The target was an antibiotic biosynthesis monooxygenase from the FCB group of bacteria: MDQSVYWNLELHIKPEKKDTLQSLIDDMSASTKENEAGTLNYEWQVNEDMTECHIFERYTDSDALMVHLGNFQANFAERFFGILDIKRWQVYGNPNDQVKETLGSMGAQFLGRAGGFSR

The starting binder was a nanobody, numbered here sequentially along its chain: QVQLQESGGGLVQAGGSLRLSCAASGRTISNYPMGWFRQAPGKEREFVAAISANGGLTKYVDSVKGRFTISRDNSKNTVYLEMNSLKPEDTAVYYCGAYNPLLPYSSLGDDVDYWGQGTQVTVSS

The predicted pose of the binder on its target:
């Protein structure tokens, strides 16, 4: 059974901070790639005028996600929320109760799988 | 559910030292920033110290800076508060707490997700 947890996090870029976003992306991506084998996708997208940012994130399981959250808190949360505001956060896959409590208290919504497949 | 249990409290003379421990069970706390708090009789619970999940960042209330040290040992699922140069005004029930790991470092204050049971520290003059 697939235990992955994943989402496309939708964010607004603070206009006065947009010139600082690329360095945050680079730093977070490098750290995540080096330290988090359980983070399978970590893909940042921005629109042409740099007003919107999306992050596609996919984690092997809930434990892998909690590792990412610990690293995020320790190293990046201050910078991240200084530049970005969460617009929409809908979580897919098979989050355990810990993930539901943690992300839900911060405004995430959870949608259950209704069908389909993944190759 | 994280269950937190403090220990190491007791009666100590002014100028003395104590080391508090907070053992976690149910879940590992290695992913959680952690804090210590205290509540004196008739007062609201106040922030004492916080430590980031990886231990790299620490924060203290001004009245304990230089005297108290927060640390963690994630392999033992435990957080510590080393208290030196204790004063009568340090008398309180001390609690540990676990923060939401999405909170930025600057927001680590009184809002914890899980609280411990508390341990009494009494500093006599």
């Amino acid at each position: 059974m697939d235990q992955s947890v994943y989402w496309n996090l939708e964010l607004h870029i603070k206009p006065e901070k947009k010139d600082t976003l690329q360095s945050l992306i680079d730093d977070m991506s490098a750290s995540t790639k080096e330290n988090e084998a359980g983070t399978l996708n970590y893909e940042w997208q921005v629109n042409e005028d740099m007003t919107e940012c999306h992050i596609f994130e996919r984690y092997t399981d809930s434990d892998a996600l909690m590792v990412h959250l610990g690293n995020f808190q320790a190293n990046f949360a201050e910078r991240f929320f200084g530049i970005l505001d969460i617009k929409r956060w809908q979580v897919y896959g098979n989050p355990n109760d810990q993930v539901k409590e943690t992300l839900g208290s911060m405004g995430a919504q959870f949608l259950g799988r209704a069908g389909g497949f993944s190759r | 559910q994280v269950q937190l249990q403090e220990s190491g409290g007791g009666l100590v003379q002014a100028g003395g030292s104590l080391r508090l421990s907070c053992a976690a069970s149910g879940r590992t706390i290695s992913n959680y920033p952690m804090g210590w708090f205290r509540q004196a009789p008739g007062k609201e619970r106040e922030f004492v110290a916080a430590i980031s999940a990886n231990g790299g960042l620490t924060k203290y209330v001004d009245s304990v800076k230089g005297r108290f040290t927060i640390s963690r040992d994630n392999s033992k699922n435990t957080v510590y508060l080393e208290m030196n140069s204790l004063k009568p005004e340090d008398t309180a029930v001390y609690y540990c707490g676990a923060y939401n790991p999405l909170l930025p470092y600057s927001s680590l204050g009184d809002d914890v997700d899980y609280w411990g049971q508390g341990t009494q520290v009494t500093v006599s003059s």

The site was mostly helical and had two sides, one running from target Met66 to Phe81 and the other from Asp97 to Met106, with Trp89 contributed by a strand. The nanobody's CDR2 loop lay against the first side, while CDR1 and CDR3 reached both. All structures and changes in binding were computed predictions, and none was measured at the bench. Each candidate was made from, and compared with, the best design so far, which I'll call the template.

The first candidate combined P101L and L103F in CDR3 and was predicted to destabilize the complex severely. In the template, binder Pro101 rested on target Leu69 and Thr102, while binder Leu103 lay against target Met106 and hydrogen-bonded through its backbone to Gln73. The candidate could not be placed reliably, so its contacts were unknown, and neither mutation could be blamed individually.

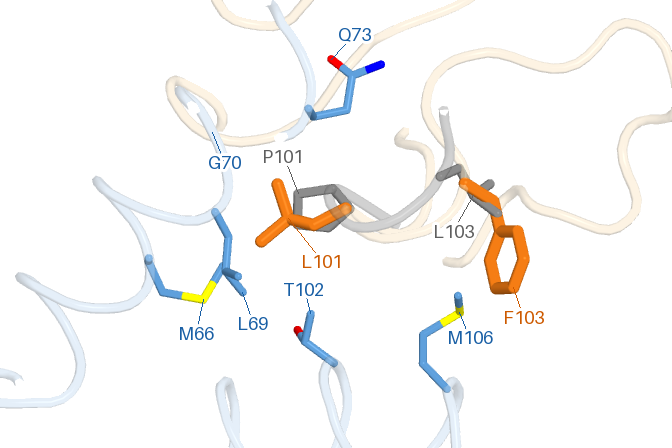
P101L and L103F overlaid on the template's pose near target Leu69, Gln73, Thr102 and Met106, with old side chains gray, new ones orange and target residues blue. These views use one predicted model apiece and draw its polar contacts as dashes; the text goes by what most predictions agree on, which may be fewer bonds.

S52Y, in CDR2, also brought a large predicted destabilization. The binder's small serine had sat against target Ala74, and with tyrosine no dependable binding arrangement emerged. A bulky ring probably could not fit so close to the helix.

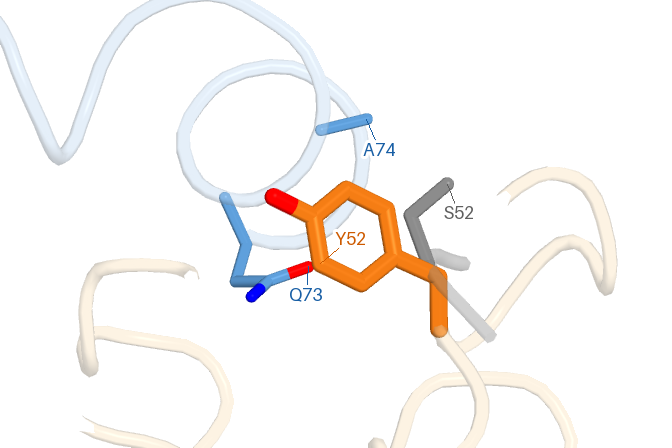
S52Y beside target Gln73 and Ala74.

Next came R27F in CDR1, which was predicted to destabilize the complex greatly. Binder Arg27 had leaned on target Gln98 and formed a salt bridge with Glu101. Phenylalanine has no charge to offer a carboxylate, which may explain why the nanobody's position became uncertain.

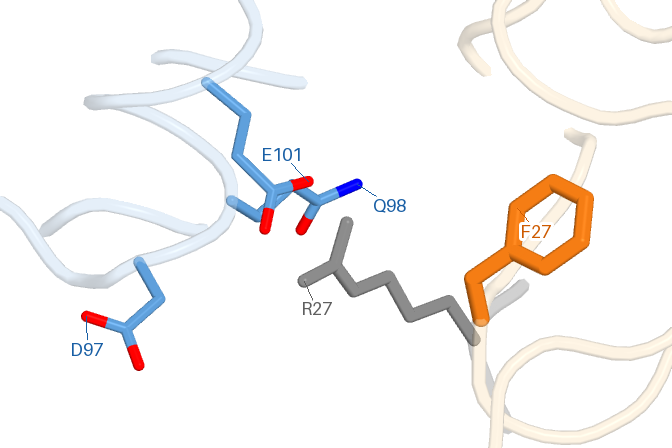
R27F overlaid on the template's pose, with target Asp97, Gln98 and Glu101.

N100V, in CDR3, left the predicted stability essentially unchanged, and the template was retained. Binder Asn100 had hydrogen-bonded to target Ser105 and the Thr102 backbone while touching Met106. Valine made no consistent contact, and the nanobody adopted a different pose, so the tie did not show that those bonds were dispensable in the original one.

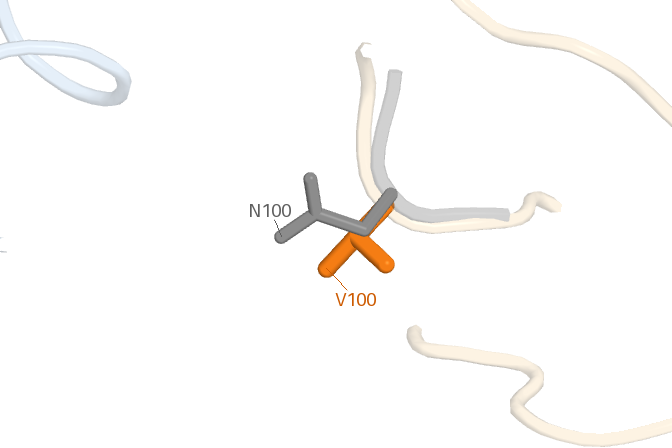
N100V, with the earlier binder overlaid on the candidate's pose.

With P104K, further along CDR3, the complex was predicted to be much less stable. The proline had nestled against target Ala77 and Glu78. Lysine could in principle pair with that glutamate, but no trustworthy pose was found, suggesting that the compact, rigid ring mattered more than an added charge.

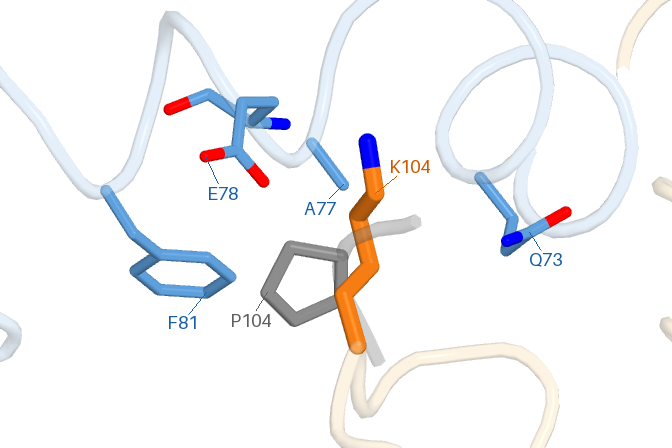
P104K overlaid on the template's pose near target Ala77, Glu78 and Phe81.

The CDR3 mutation L102H was predicted to destabilize the complex sharply. Binder Leu102 had occupied a hydrophobic pocket formed by the target's Leu69, Phe72, Trp89, Leu103 and Met106. Histidine's contacts could not be established, but its polar ring would probably have lacked hydrogen-bond partners there.

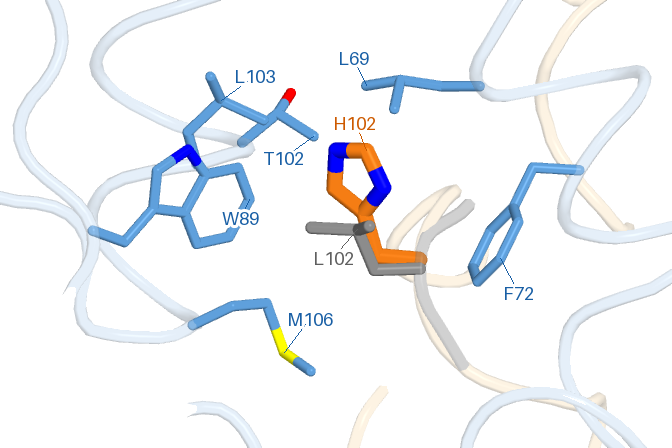
L102H overlaid on the template's pose among target Leu69, Phe72, Trp89, Leu103 and Met106.

Pairing N31W in CDR1 with L108N in CDR3 gave a steep fall in predicted stability. Binder Asn31 had contacted target Met66, whereas binder Leu108 only grazed target Gln73. Crowding by tryptophan was plausible, though with two mutations and no reliable structure the cause stayed open.

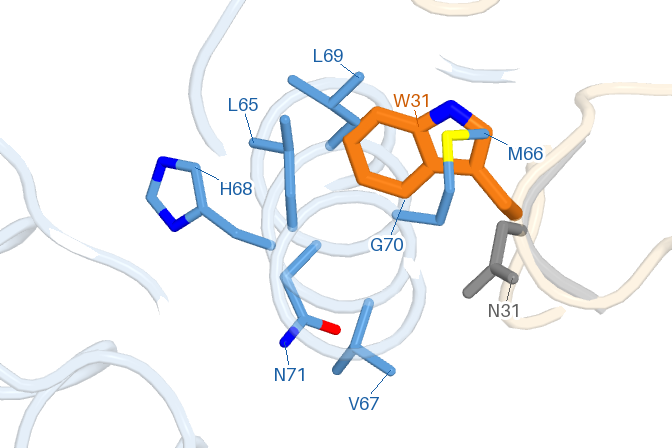
N31W overlaid on the template's pose along target Leu65 to Asn71.

L103Q, in CDR3, was predicted to destabilize the complex, plainly though less drastically. Glutamine could in principle keep the backbone hydrogen bond to target Gln73, so the likelier loss was leucine's nonpolar contact with target Met106. The candidate's placement was too uncertain to confirm this.

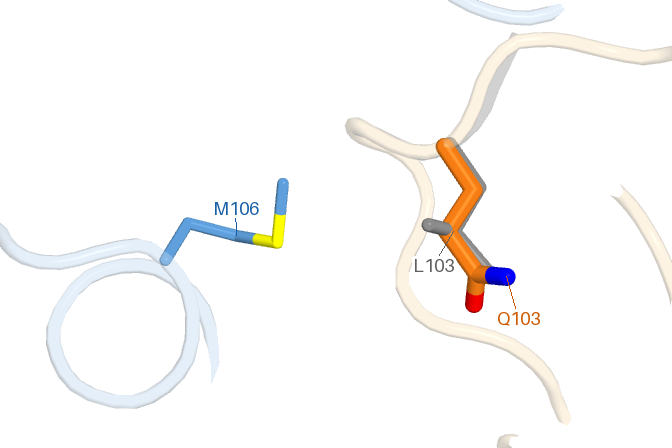
L103Q beside target Met106.

Another candidate carried N100D in CDR3, and the computed result was a strongly destabilized complex. Aspartate matches asparagine in size, but it is charged and its side chain cannot donate a hydrogen bond. No clear pose emerged. Since neutral valine had been tolerated, albeit in another pose, the trouble may have been a negative charge beside target Thr102, Ser105 and Met106.

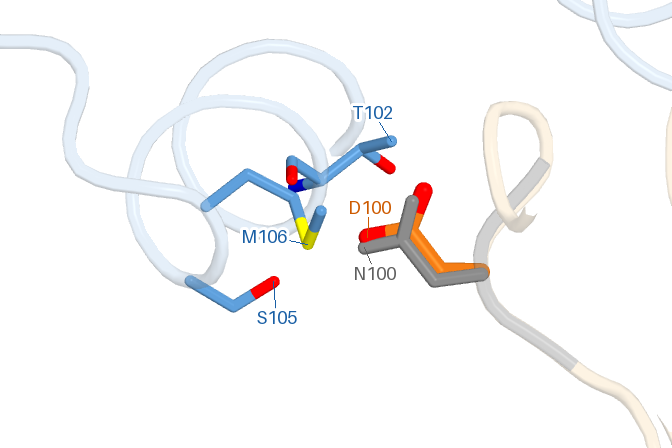
N100D overlaid on the template's pose, with target Thr102, Ser105 and Met106.

Together, L57R in CDR2 and Y105L in CDR3 were predicted to stabilize the complex greatly, and this candidate became the template. Binder Leu57 had brushed target Ala74, and arginine lightly touched both Ala74 and Glu78. Binder Leu105, like the tyrosine before it, only skimmed target Gln73 and Glu78. Elsewhere, binder Asn31 gained contact with target Gly70, and binder Leu102 lost contact with target Leu103. A positive charge near Glu78 may have helped, but these modest shifts did not explain so large a gain or reveal which mutation supplied it.

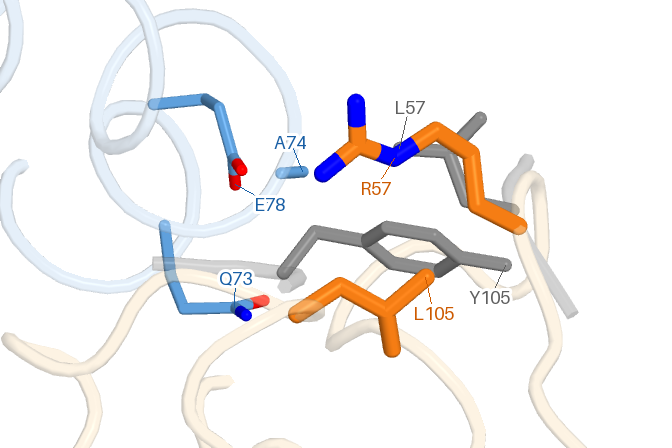
L57R and Y105L near target Gln73, Ala74 and Glu78.

On this new template, N31H in CDR1 with L105R in CDR3 was predicted to be highly destabilizing. Binder Asn31 had fitted against target Met66 and Gly70, with binder Leu105 at the fringe of the interface. No convincing pose remained, and either the larger ring or the extra charge could have been responsible.

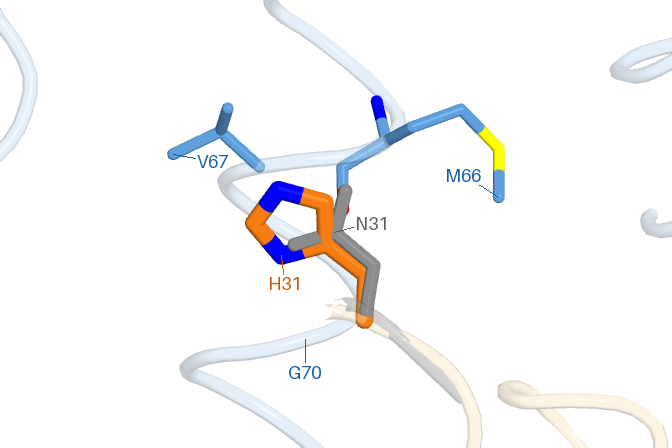
N31H overlaid on the template's pose near target Met66, Val67 and Gly70.

S30T in CDR1 and P101L in CDR3 together cut predicted stability heavily. Binder Ser30 had no lasting contact with the target, while Pro101 sat on target Leu69 and Thr102. That made the proline's loss the likelier cause, although the new contacts could not be determined.

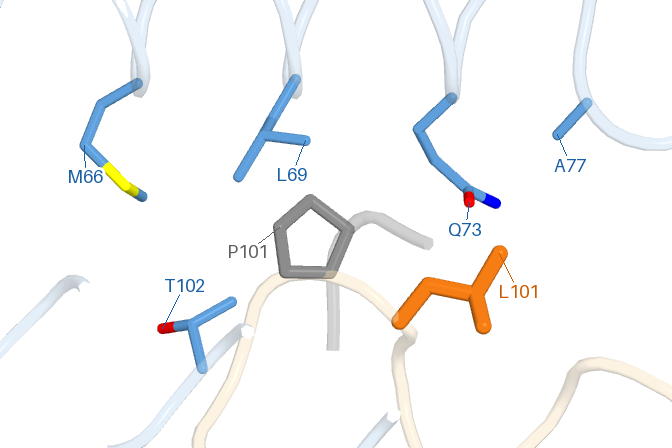
P101L with target Met66, Leu69, Gln73, Ala77 and Thr102.

For P33T, in CDR1, the prediction was a far less stable complex. Binder Pro33 had pressed against target Gln73, and the threonine candidate had no well-defined placement. Proline restricts the backbone, so replacing it may have cost both a contact and the local loop shape.

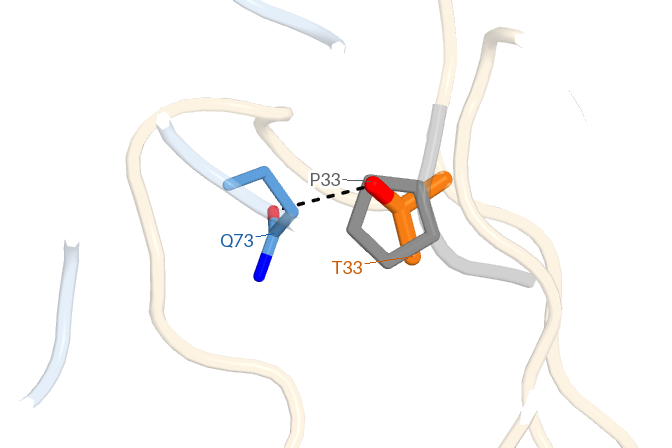
P33T beside target Gln73.

P101L was then tried alone and was predicted to destabilize the complex severely. Once more there was no credible pose, and this time no second mutation could share the blame. Leucine is hydrophobic too, so the fit against target Leu69 and Thr102 probably depended on proline's compact shape or its hold on the CDR3 backbone.

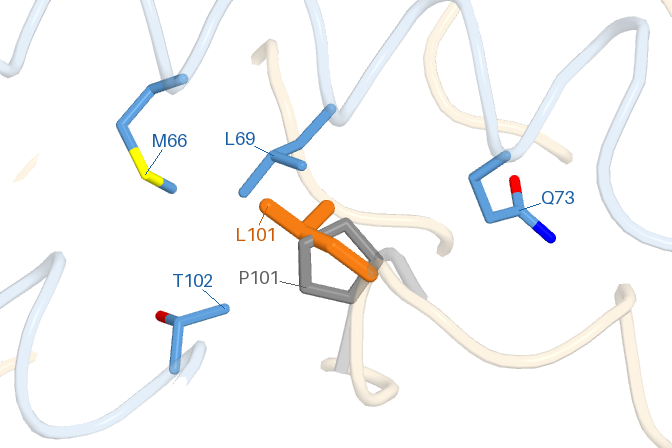
P101L among target Met66, Leu69, Gln73 and Thr102.

S52A, in CDR2, was predicted to stabilize the complex and was carried into the template. Serine had by now only a glancing contact with target Gln73, and alanine lightly touched both Gln73 and Ala74. Binder Asn54 traded its contact with target Ala74 for a hydrogen bond to Asn71, and binder Pro101 gained contact with target Gln73. Taken with the tyrosine result, this suggested that a very small side chain let CDR2 settle better against the helix.

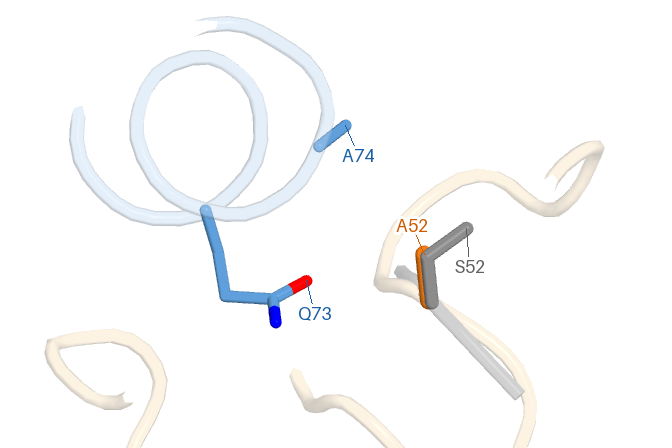
S52A beside target Gln73 and Ala74.

Combining R57L in CDR2 with P101L in CDR3 produced a major predicted destabilization. In the updated template, binder Arg57 formed a salt bridge with target Glu78, and binder Pro101 met target Leu69, Gln73 and Thr102. The candidate's pose was unresolved. Because P101L had been so damaging alone, the cost of losing arginine could not be separated out.

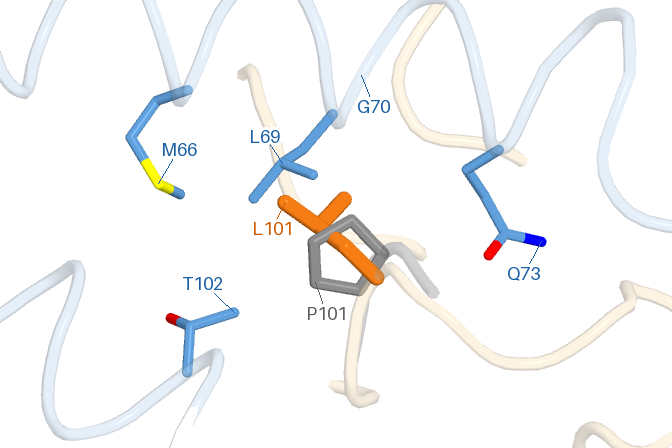
P101L near target Leu69, Gly70, Gln73 and Thr102.

The CDR2 mutation A53L was expected, from the calculation, to destabilize the complex greatly. Binder Ala53 had tucked against target Gly70 while its backbone hydrogen-bonded to Gln73. Glycine lets a partner approach a helix very closely, so leucine was probably too large, though no firm pose was available to show a clash.

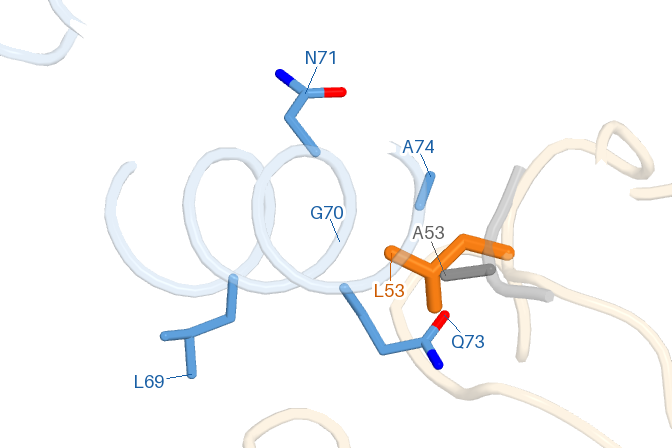
A53L overlaid on the template's pose near target Gly70, Asn71, Gln73 and Ala74.

N31T in CDR1 with N54S in CDR2 was predicted to leave the complex much less stable. Binder Thr31 kept the contacts with target Met66 and Gly70, but binder Ser54 lost the hydrogen bond to target Asn71 and merely brushed Ala74. Binder Tyr32 and Ala53 lost their packing against target Met66 and Gly70, respectively, although binder Leu102 gained contact with target Leu69. Serine may have been too short to reach Asn71, but neither mutation was tested alone.

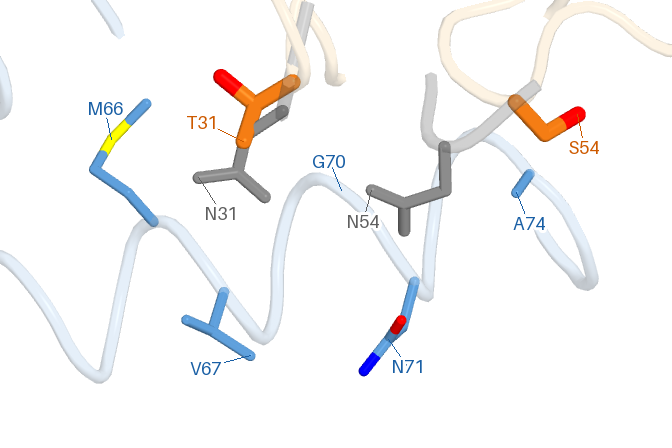
N31T and N54S with target Met66, Gly70, Asn71 and Ala74.

The best design overall therefore carried S52A, L57R and Y105L. Its interface was modelled with confidence, and its complex was predicted to be far more stable than the starting one.

Its sequence was: QVQLQESGGGLVQAGGSLRLSCAASGRTISNYPMGWFRQAPGKEREFVAAIAANGGRTKYVDSVKGRFTISRDNSKNTVYLEMNSLKPEDTAVYYCGAYNPLLPLSSLGDDVDYWGQGTQVTVSS

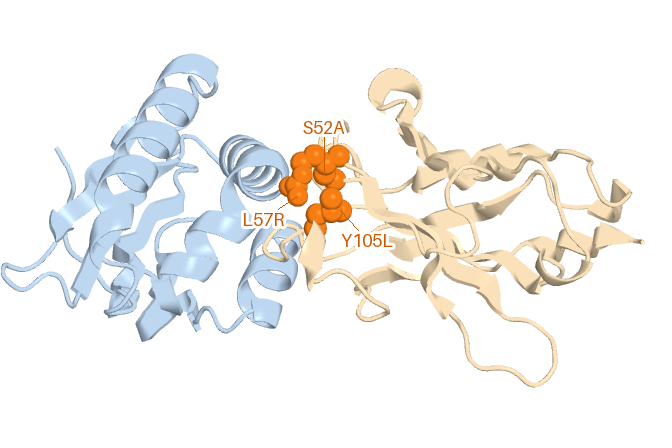
The whole final complex, with the target pale blue, the binder pale orange and the side chains from S52A, L57R and Y105L as orange spheres.

So what did this target want from a binder? At the centre, the predictions favored a nonpolar CDR3 segment framed by prolines. Binder Leu102 reached target Phe72, Trp89 and Met106, and binder Leu103 also covered Met106. On either side, binder Pro101 fitted against target Leu69, Gln73 and Thr102, and binder Pro104 against target Ala77 and Glu78. Along the target's Gly70 to Ala74 stretch, compact side chains were preferred: alanine at binder positions 52 and 53, and proline at 33.

Around that core, the favored design offered matching polar partners. Binder Arg27 and Arg57 paired with target Glu101 and Glu78, although the gain with Arg57 was seen only alongside binder Leu105, whose backbone also bonded to Glu78 in the final model. Binder Tyr32, Asn54, Asn100 and Tyr114 hydrogen-bonded to target Gln98, Asn71, Ser105 and Glu101, respectively, though neither tyrosine was tested by mutation.

The predictions argued against bulk at binder positions 52 and 53, polar side chains at 102 and 103, a negative charge at 100, and the loss of Arg27 or any of the three interface prolines. They also favored keeping Asn31, with less certainty, because it was only ever changed alongside another residue.